# Mutating a minibinder against an Archangium STAS domain-containing protein

The target was a STAS domain-containing protein from Archangium.

Target sequence: MLSRPLENGTRTWTSPNGELRQWNPAPHVLVLRFRGALFDAEFCRVAVAVINEFAASNLGKMDIFHDWEGMVLYTTDARTELTELGLRLMPRLNSLNVLFSTSFVEMGVTMANITLGGIRMFAQREEFERAIRQAVESRGGTYTPLPPG

Starting binder sequence: SIEKFFDDLGKLVLDKIAPVKNKKLKQQKDNLLKAIEKKDYKKVLINGGNFFIENGNEKKFKKALKEVEKYKDIYGTPEGKIKIIKKGIEIVLS

Predicted complex (target, then binder):
């Protein structure tokens, strides 16, 4: 898996299976975007590490946004590990948010939400982006959307 | 009690998930049964969801989404969540 240095406030990891991008539009807000054929164990390990690092750097409650509009498939192990991480982190979260576009991804999030109970699910990008903006602005920040790409 | 809901789910899994030659499916069944036998509530939800995801298809996922939405208010309890997992497995096995 190839990672790129932090560039324009983002970090990006790539493999033949896809691309994961991290962006922090505010210190208490994390956005993770996955695009590609398969969110596998390697991408899951990176996502978990990024989320743990983010949680360790914050004293207050956090907002996490998963942009999975471009996710085609995921492995069962990745779903399990993120669900278990969510169980451990939910008390530290103000919100946990997921954007999806396919029924397969939607079902995975729905089943995770049965376990977690607090996932905000988005089928529309505009609503997802509005929620990010609200999370940033709730503490006086200024939201600048991440360019497509 | 929650024990009755574990027992009901365990009976479904034992009785309705046929013995299989597929090593992956057998492992999924065994993992779910272990969680049920230990009354490990969170592992039952995770492993039950995994079984449904691994063995479903788009048509069955859409059917399950309707059931979850239809009954979301009564599945807010631990017992209700086990019941929705059981329903998801029933849909996959239908």
């Amino acid at each position: 898996m190839l990672s790129r240095p932090l560039e324009n406030g983002t970090r990006t990891w790539t493999s033949p299976n896809g691309e994961l991008r991290q962006w922090n539009p505010a210190p208490h807000v994390l956005v993770l975007r996955f695009r590609g054929a398969l969110f596998d164990a390697e991408f899951c390990r990176v996502a978990v590490a990024v989320i743990n690092e983010f949680a360790a750097s914050n004293l207050g409650k956090m907002d996490i946004f998963h942009d999975w509009e471009g996710m085609v498939l995921y492995t069962t192990d990745a779903r399990t590990e993120l669900t278990e991480l969510g169980l451990r982190l939910m008390p530290r979260l103000n919100s946990l948010n997921v954007l999806f576009s396919t029924s397969f991804v939607e079902m995975g999030v729905t089943m995770a939400n049965i376990t977690l109970g607090g996932i905000r699910m988005f089928a529309q990008r505009e609503e997802f982006e509005r929620a990010i903006r609200q999370a940033v602005e709730s503490r006086g920040g200024t939201y600048t959307p991440l360019p497509p790409g | 009690s929650i024990e009755k809901f574990f027992d009901d789910l365990g009976k479904l899994v034992l009785d309705k998930i046929a013995p299989v030659k597929n090593k992956k499916l057998k492992q999924q069944k065994d993992n779910l049964l272990k969680a049920i036998e230990k009354k490990d509530y969170k592992k039952v939800l995770i492993n039950g969801g995994n079984f449904f995801i691994e063995n479903g298809n788009e048509k069955k996922f859409k059917k399950a989404l309707k059931e979850v939405e239809k009954y979301k208010d009564i599945y807010g309890t631990p017992e209700g969540k086990i019941k929705i997992i059981k329903k998801g497995i029933e849909i996959v096995l239908s």

Nothing was measured in the laboratory: all structures and effects on binding were computed.

## 1. Candidate I46S+F61W+V68M

I46S+F61W+V68M came out far behind the starting design in the prediction. Binder I46 had rested against target T80, T83 and T115, binder F61 against target F104 and M107, and binder V68 against target T110. The candidate could not be placed reliably. Serine may have removed useful nonpolar surface, but its effect was not isolated.

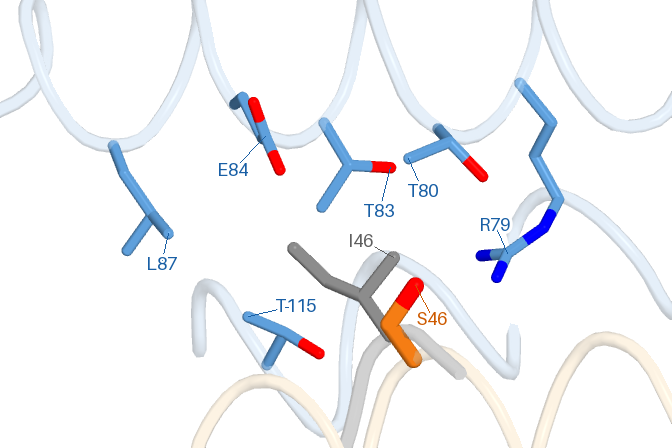
I46S near target R79, T80, T83 and T115, with the old side chain gray, the new one orange and target residues blue. Throughout, dashed lines are the polar contacts of just the one model drawn; the text goes by what most predictions agree on, which may be fewer bonds.

## 2. Candidate N50R+I53V+F61L

N50R+I53V+F61L was predicted to diminish binding greatly, so the starting design remained the current lead. Binder N50 had hydrogen-bonded to target R79 and T80, while binder I53 and F61 covered target F104 and M107. No dependable complex emerged. Shrinking both hydrophobic residues, or placing arginine near target R79, may have been costly.

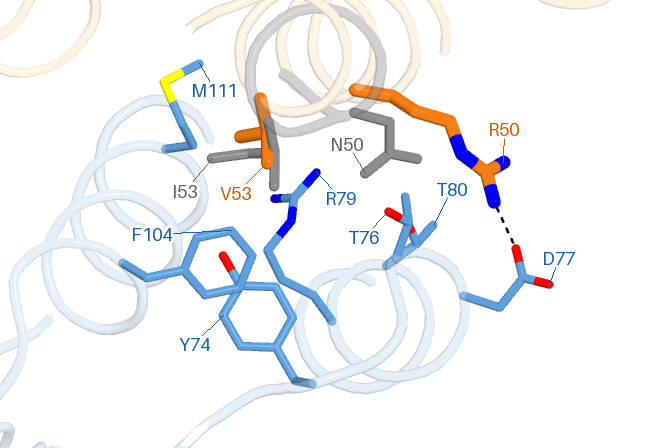
I53V and N50R near target T76, R79, T80, F104 and M111.

## 3. Candidate E58Q+K81T+G88L

With E58Q+K81T+G88L, predicted affinity was much higher, and this candidate became the current lead. Binder E58 had grazed target S103, whereas Q58 lay against target M107. Binder T81 gave up the lysine's hydrogen bond to the target I114 backbone, and binder L88 just reached target M111.

Elsewhere, binder Q28 gained a hydrogen bond to target T76, and binder K42 one to the target T115 backbone, although binder F52 and I53 lost some packing. The gain may reflect a resettled interface and cannot be assigned to one mutation.

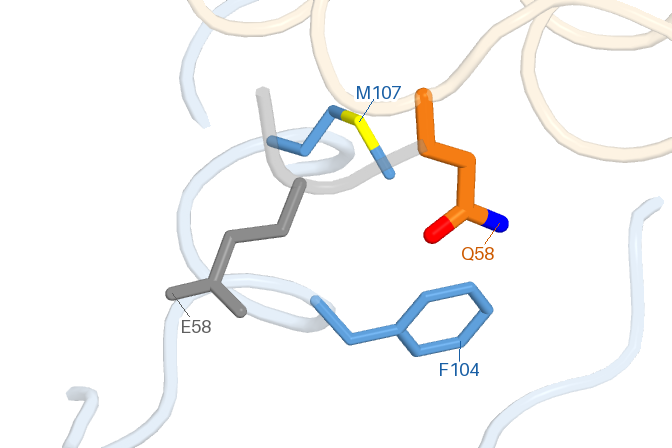
E58Q near target F104 and M107, with the old binder laid onto the new pose.

## 4. Candidate E54Q+L65F+Y75I

E54Q+L65F+Y75I was predicted to be very damaging to the current lead. Binder L65 had contacted target M107, T110 and M111; phenylalanine met E106 and M107 instead. Binder I75 kept target I114 but lost N113, while binder Q54 still touched target T76. The rigid ring at position 65 perhaps fitted less well than leucine.

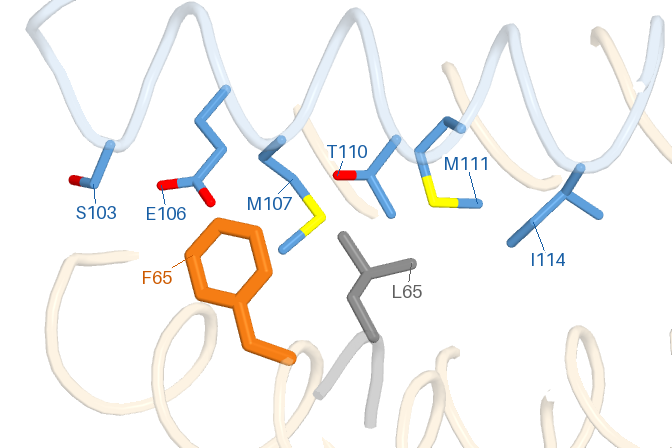
L65F near target E106, M107, T110 and M111.

## 5. Candidate L45S+F61I+E69K

L45S+F61I+E69K came out ahead in the prediction, and all three mutations joined the current lead. Binder L45 had touched target M111, I114 and T115; serine kept only T115 but hydrogen-bonded to it. Binder position 61 exchanged target M111 for S103, F104 and M107. E69K removed a negative charge close to target E106, which the lysine only brushed. Relief of repulsion, the new hydrogen bond and repacking could each have contributed.

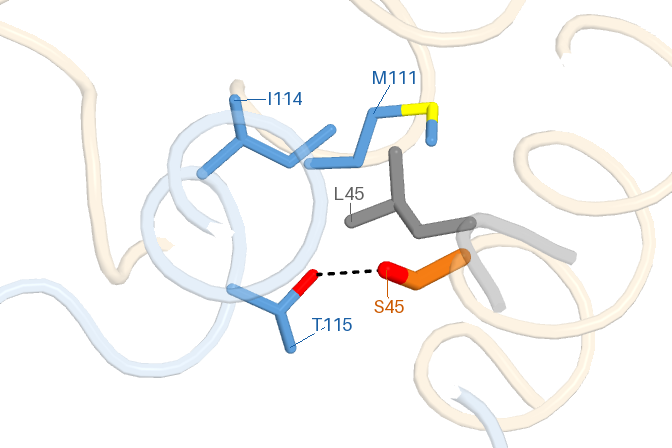
L45S near target M111, I114 and T115.

## 6. Candidate N50D+L65V+T77S

Predicted affinity was far lower for N50D+L65V+T77S than for the current lead. Binder N50 had hydrogen-bonded to target R79 and T80, and binder L65 had spanned target S103, E106, M107 and T110. Binder T77 had been peripheral. The candidate's placement was uncertain, but aspartate lacks asparagine's side-chain hydrogen-bond donor and valine has less reach than leucine, so either could have mattered.

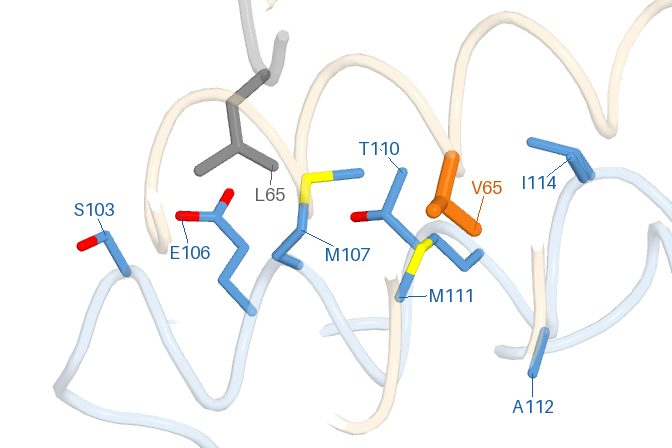
L65V near target S103, E106, M107 and T110, with the variant laid onto the earlier design's pose.

## 7. Candidate I46L+G76S+T81K

I46L+G76S+T81K fell far behind the current lead in the prediction. Binder L46 preserved the isoleucine's contacts. Binder S76, however, lost the glycine's backbone hydrogen bond with target I114, and binder K81 bonded to that residue's backbone in place of the threonine's bond to target T115. Glycine permits unusual backbone angles, which this loop may have needed.

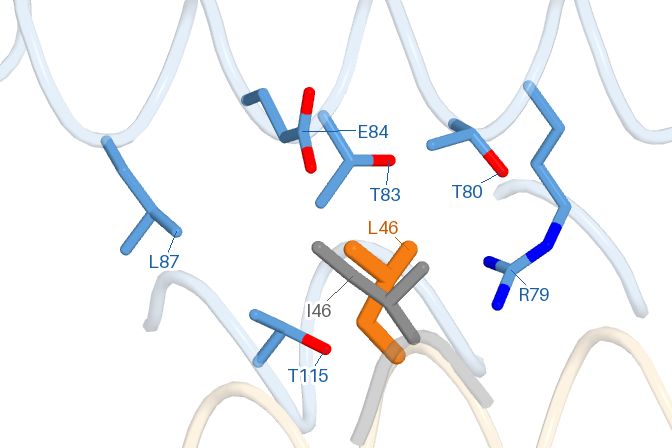
I46L near target R79, T80, T83 and E84.

## 8. Candidate K42A+A64G+Y75M

K42A+A64G+Y75M was predicted to diminish binding and was not kept. Each mutation loosened a contact: binder A42 only skimmed target L87, binder G64 lost target M107, and binder M75 grazed target N113 and I114, where tyrosine had packed. Together, the smaller residues probably buried less surface.

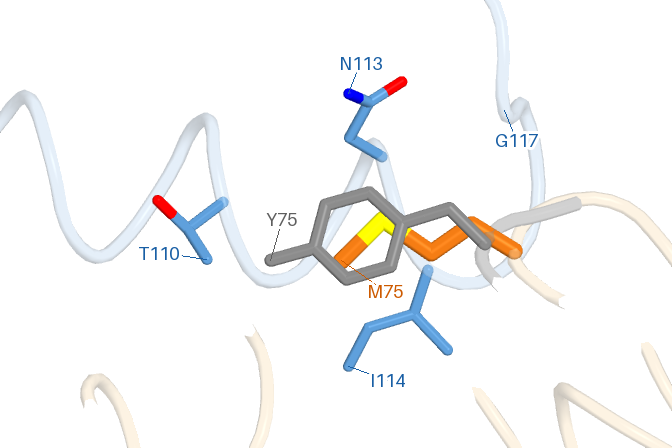
Y75M near target N113, I114 and G117.

## 9. Candidate L65K+Y75I+L88Y

The prediction put L65K+Y75I+L88Y far behind the current lead. Binder L65 and L88 had both lain against target M107, with L88 also meeting target M111, and binder Y75 had covered target N113 and I114. No trustworthy arrangement was found. A charge and a bulky polar ring may have suited the methionine patch poorly.

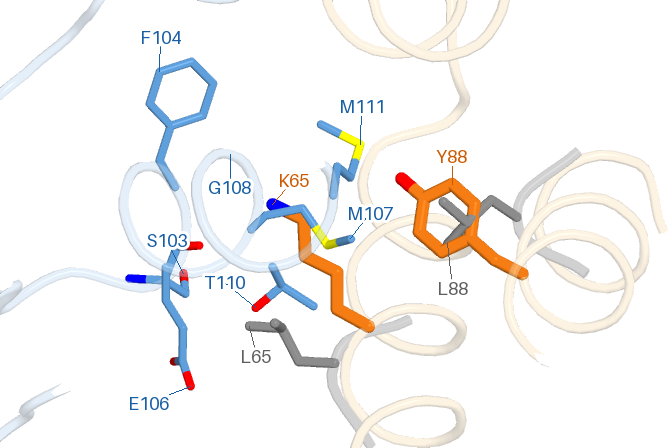
L65K and L88Y near target E106, M107, T110 and M111, with the variant laid onto the earlier design's pose.

## 10. Candidate N50S+Q58Y+G76Q

N50S+Q58Y+G76Q had much lower predicted affinity than the current lead. Binder S50 retained hydrogen bonds to target R79 and T80 but no longer reached T76, and binder Y58 made no lasting contact. Binder Q76 touched target G117 while losing the backbone bond with I114, again suggesting that the loop favored glycine. Binder T81 also lost its bond to target T115.

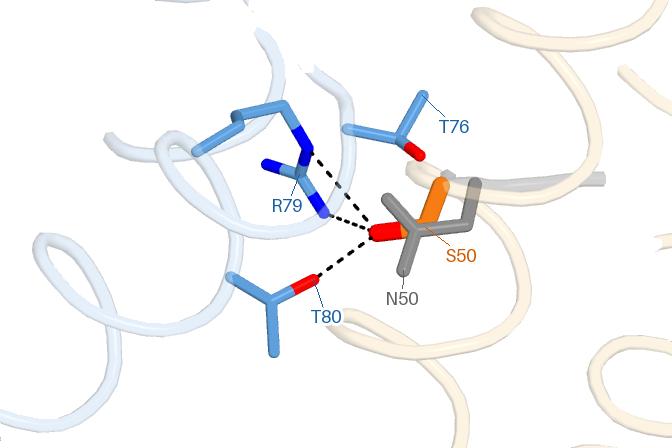
N50S near target T76, R79 and T80.

## 11. Candidate L9F+Y75E+T81K

L9F+Y75E+T81K was predicted to be damaging, leaving the current lead unchanged. Binder position 9 had no steady target contact before or after. Binder E75 lost the tyrosine's packing against target N113 and I114, binder K81 lost the bond to target T115, and the backbone bond from binder G76 disappeared. Charged residues apparently served this region less well.

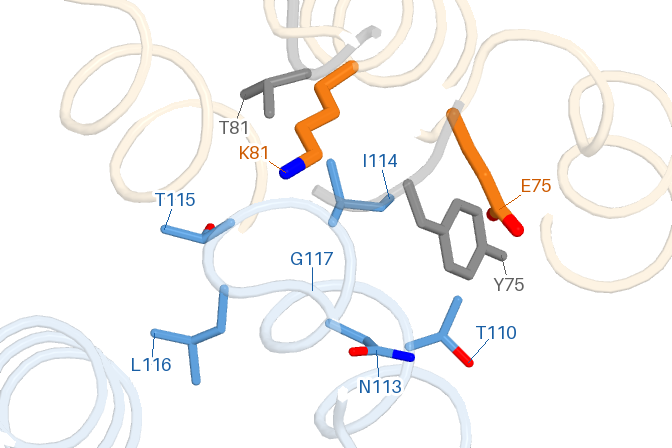
T81K and Y75E near target N113, I114 and T115.

## 12. Candidate E54Y+I61A+T81H

E54Y+I61A+T81H was predicted to diminish binding sharply relative to the current lead. Binder E54 and T81 had hydrogen-bonded to target T76 and T115, respectively, and binder I61 had covered target S103, F104 and M107. With no reliable complex to inspect, lost hydrogen bonds and a gap left by alanine were only plausible explanations.

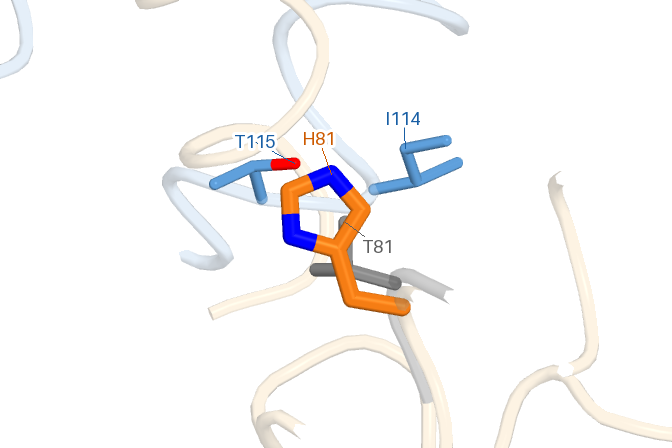
T81H near target I114 and T115, with the variant laid onto the earlier design's pose.

## 13. Candidate F52W+I84S+L88V

For F52W+I84S+L88V, predicted affinity was far lower than the current lead's. Binder W52 added target Y74, F104 and G108 to its contacts, and binder S84 and V88 kept their predecessors' partners. However, binder I53, I61 and A64 lost contact with target M111, S103 and M107, respectively. Tryptophan may have displaced its neighbors, or the smaller residues may have weakened the binder's core.

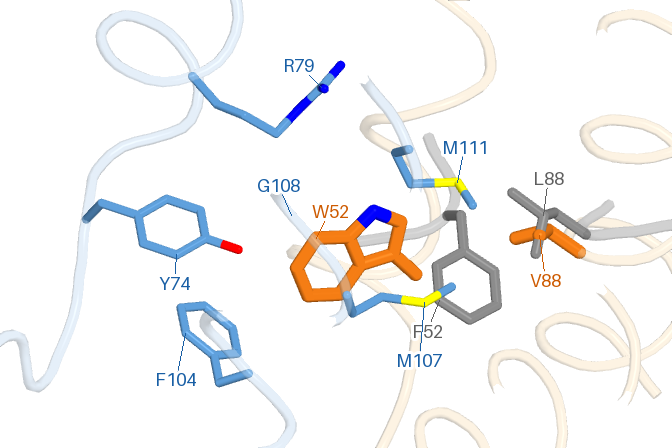
F52W and L88V near target Y74, F104, M107 and M111.

## 14. Candidate K34I+Y75E+L93N

K34I+Y75E+L93N came out far behind the current lead in the prediction. Binder E75 only brushed target N113, I114 and G117, and binder E54 lost its hydrogen bond to target T76. Binder positions 34 and 93 had no steady target partners, so direct contacts could not explain any part they played.

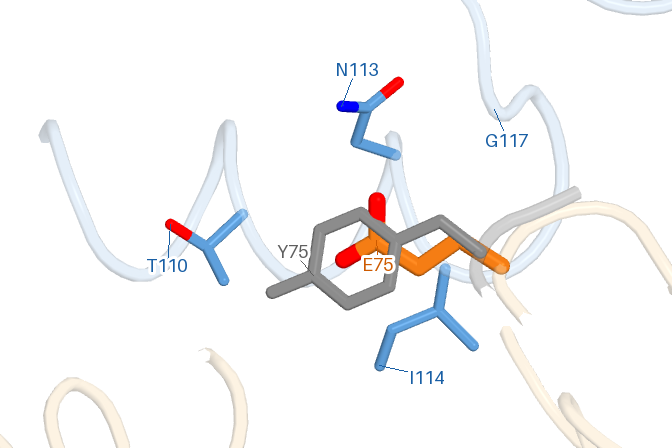
Y75E near target N113, I114 and G117.

## 15. Candidate N50R+F52Y+I61L

N50R+F52Y+I61L gave lower predicted affinity than the current lead. Binder R50 formed a salt bridge with target D77 but lost the hydrogen bond to R79. Binder Y52 and L61 kept the same partners, while binder I46 lost target T80. The salt bridge evidently did not outweigh the other changes.

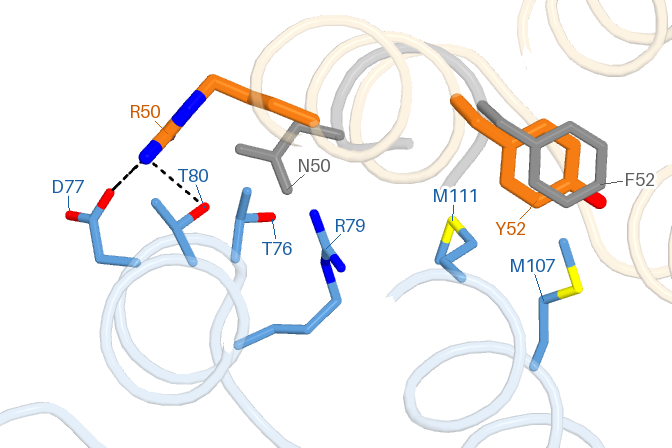
N50R and F52Y near target D77, R79, T80, M107 and M111.

## What the predictions favor

Candidate 5 was the best design, far ahead of the start in the prediction. It combined E58Q+K81T+G88L with L45S+F61I+E69K.

Final binder sequence: SIEKFFDDLGKLVLDKIAPVKNKKLKQQKDNLLKAIEKKDYKKVSINGGNFFIENGNQKKIKKALKEVKKYKDIYGTPEGTIKIIKKLIEIVLS

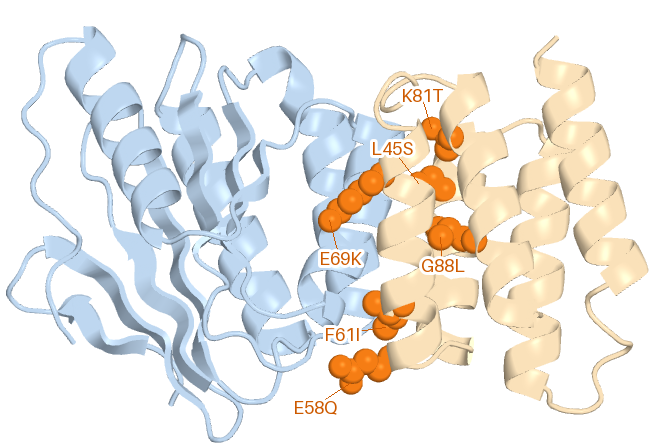
The final complex, with the target pale blue, the binder pale orange and side chains that differ from the start as orange spheres.

Because mutations came in groups, preferences at single positions are inferences. The predictions favor hydrophobic cover over the target helix bearing F104, M107 and M111, supplied by binder F52, I53, I61, A64, L65 and L88. Nearby, they favor keeping negative charge at binder position 69 away from target E106.

Around target N113, I114 and T115, they favor an aromatic residue at binder position 75, glycine at 76 for a backbone hydrogen bond, and small hydroxyl side chains at 45 and 81. Binder Y41, V68 and I84 add packing there. Along the target helix bearing T76, R79 and T80, they favor binder I46 for packing and N50 and E54 for hydrogen bonds.

The predictions disfavor combinations that replace binder L65, N50 or G76, put charge at binder positions 75 or 81, or shrink several packing residues together. An extra contact or salt bridge is no assurance of higher predicted affinity when established contacts are lost.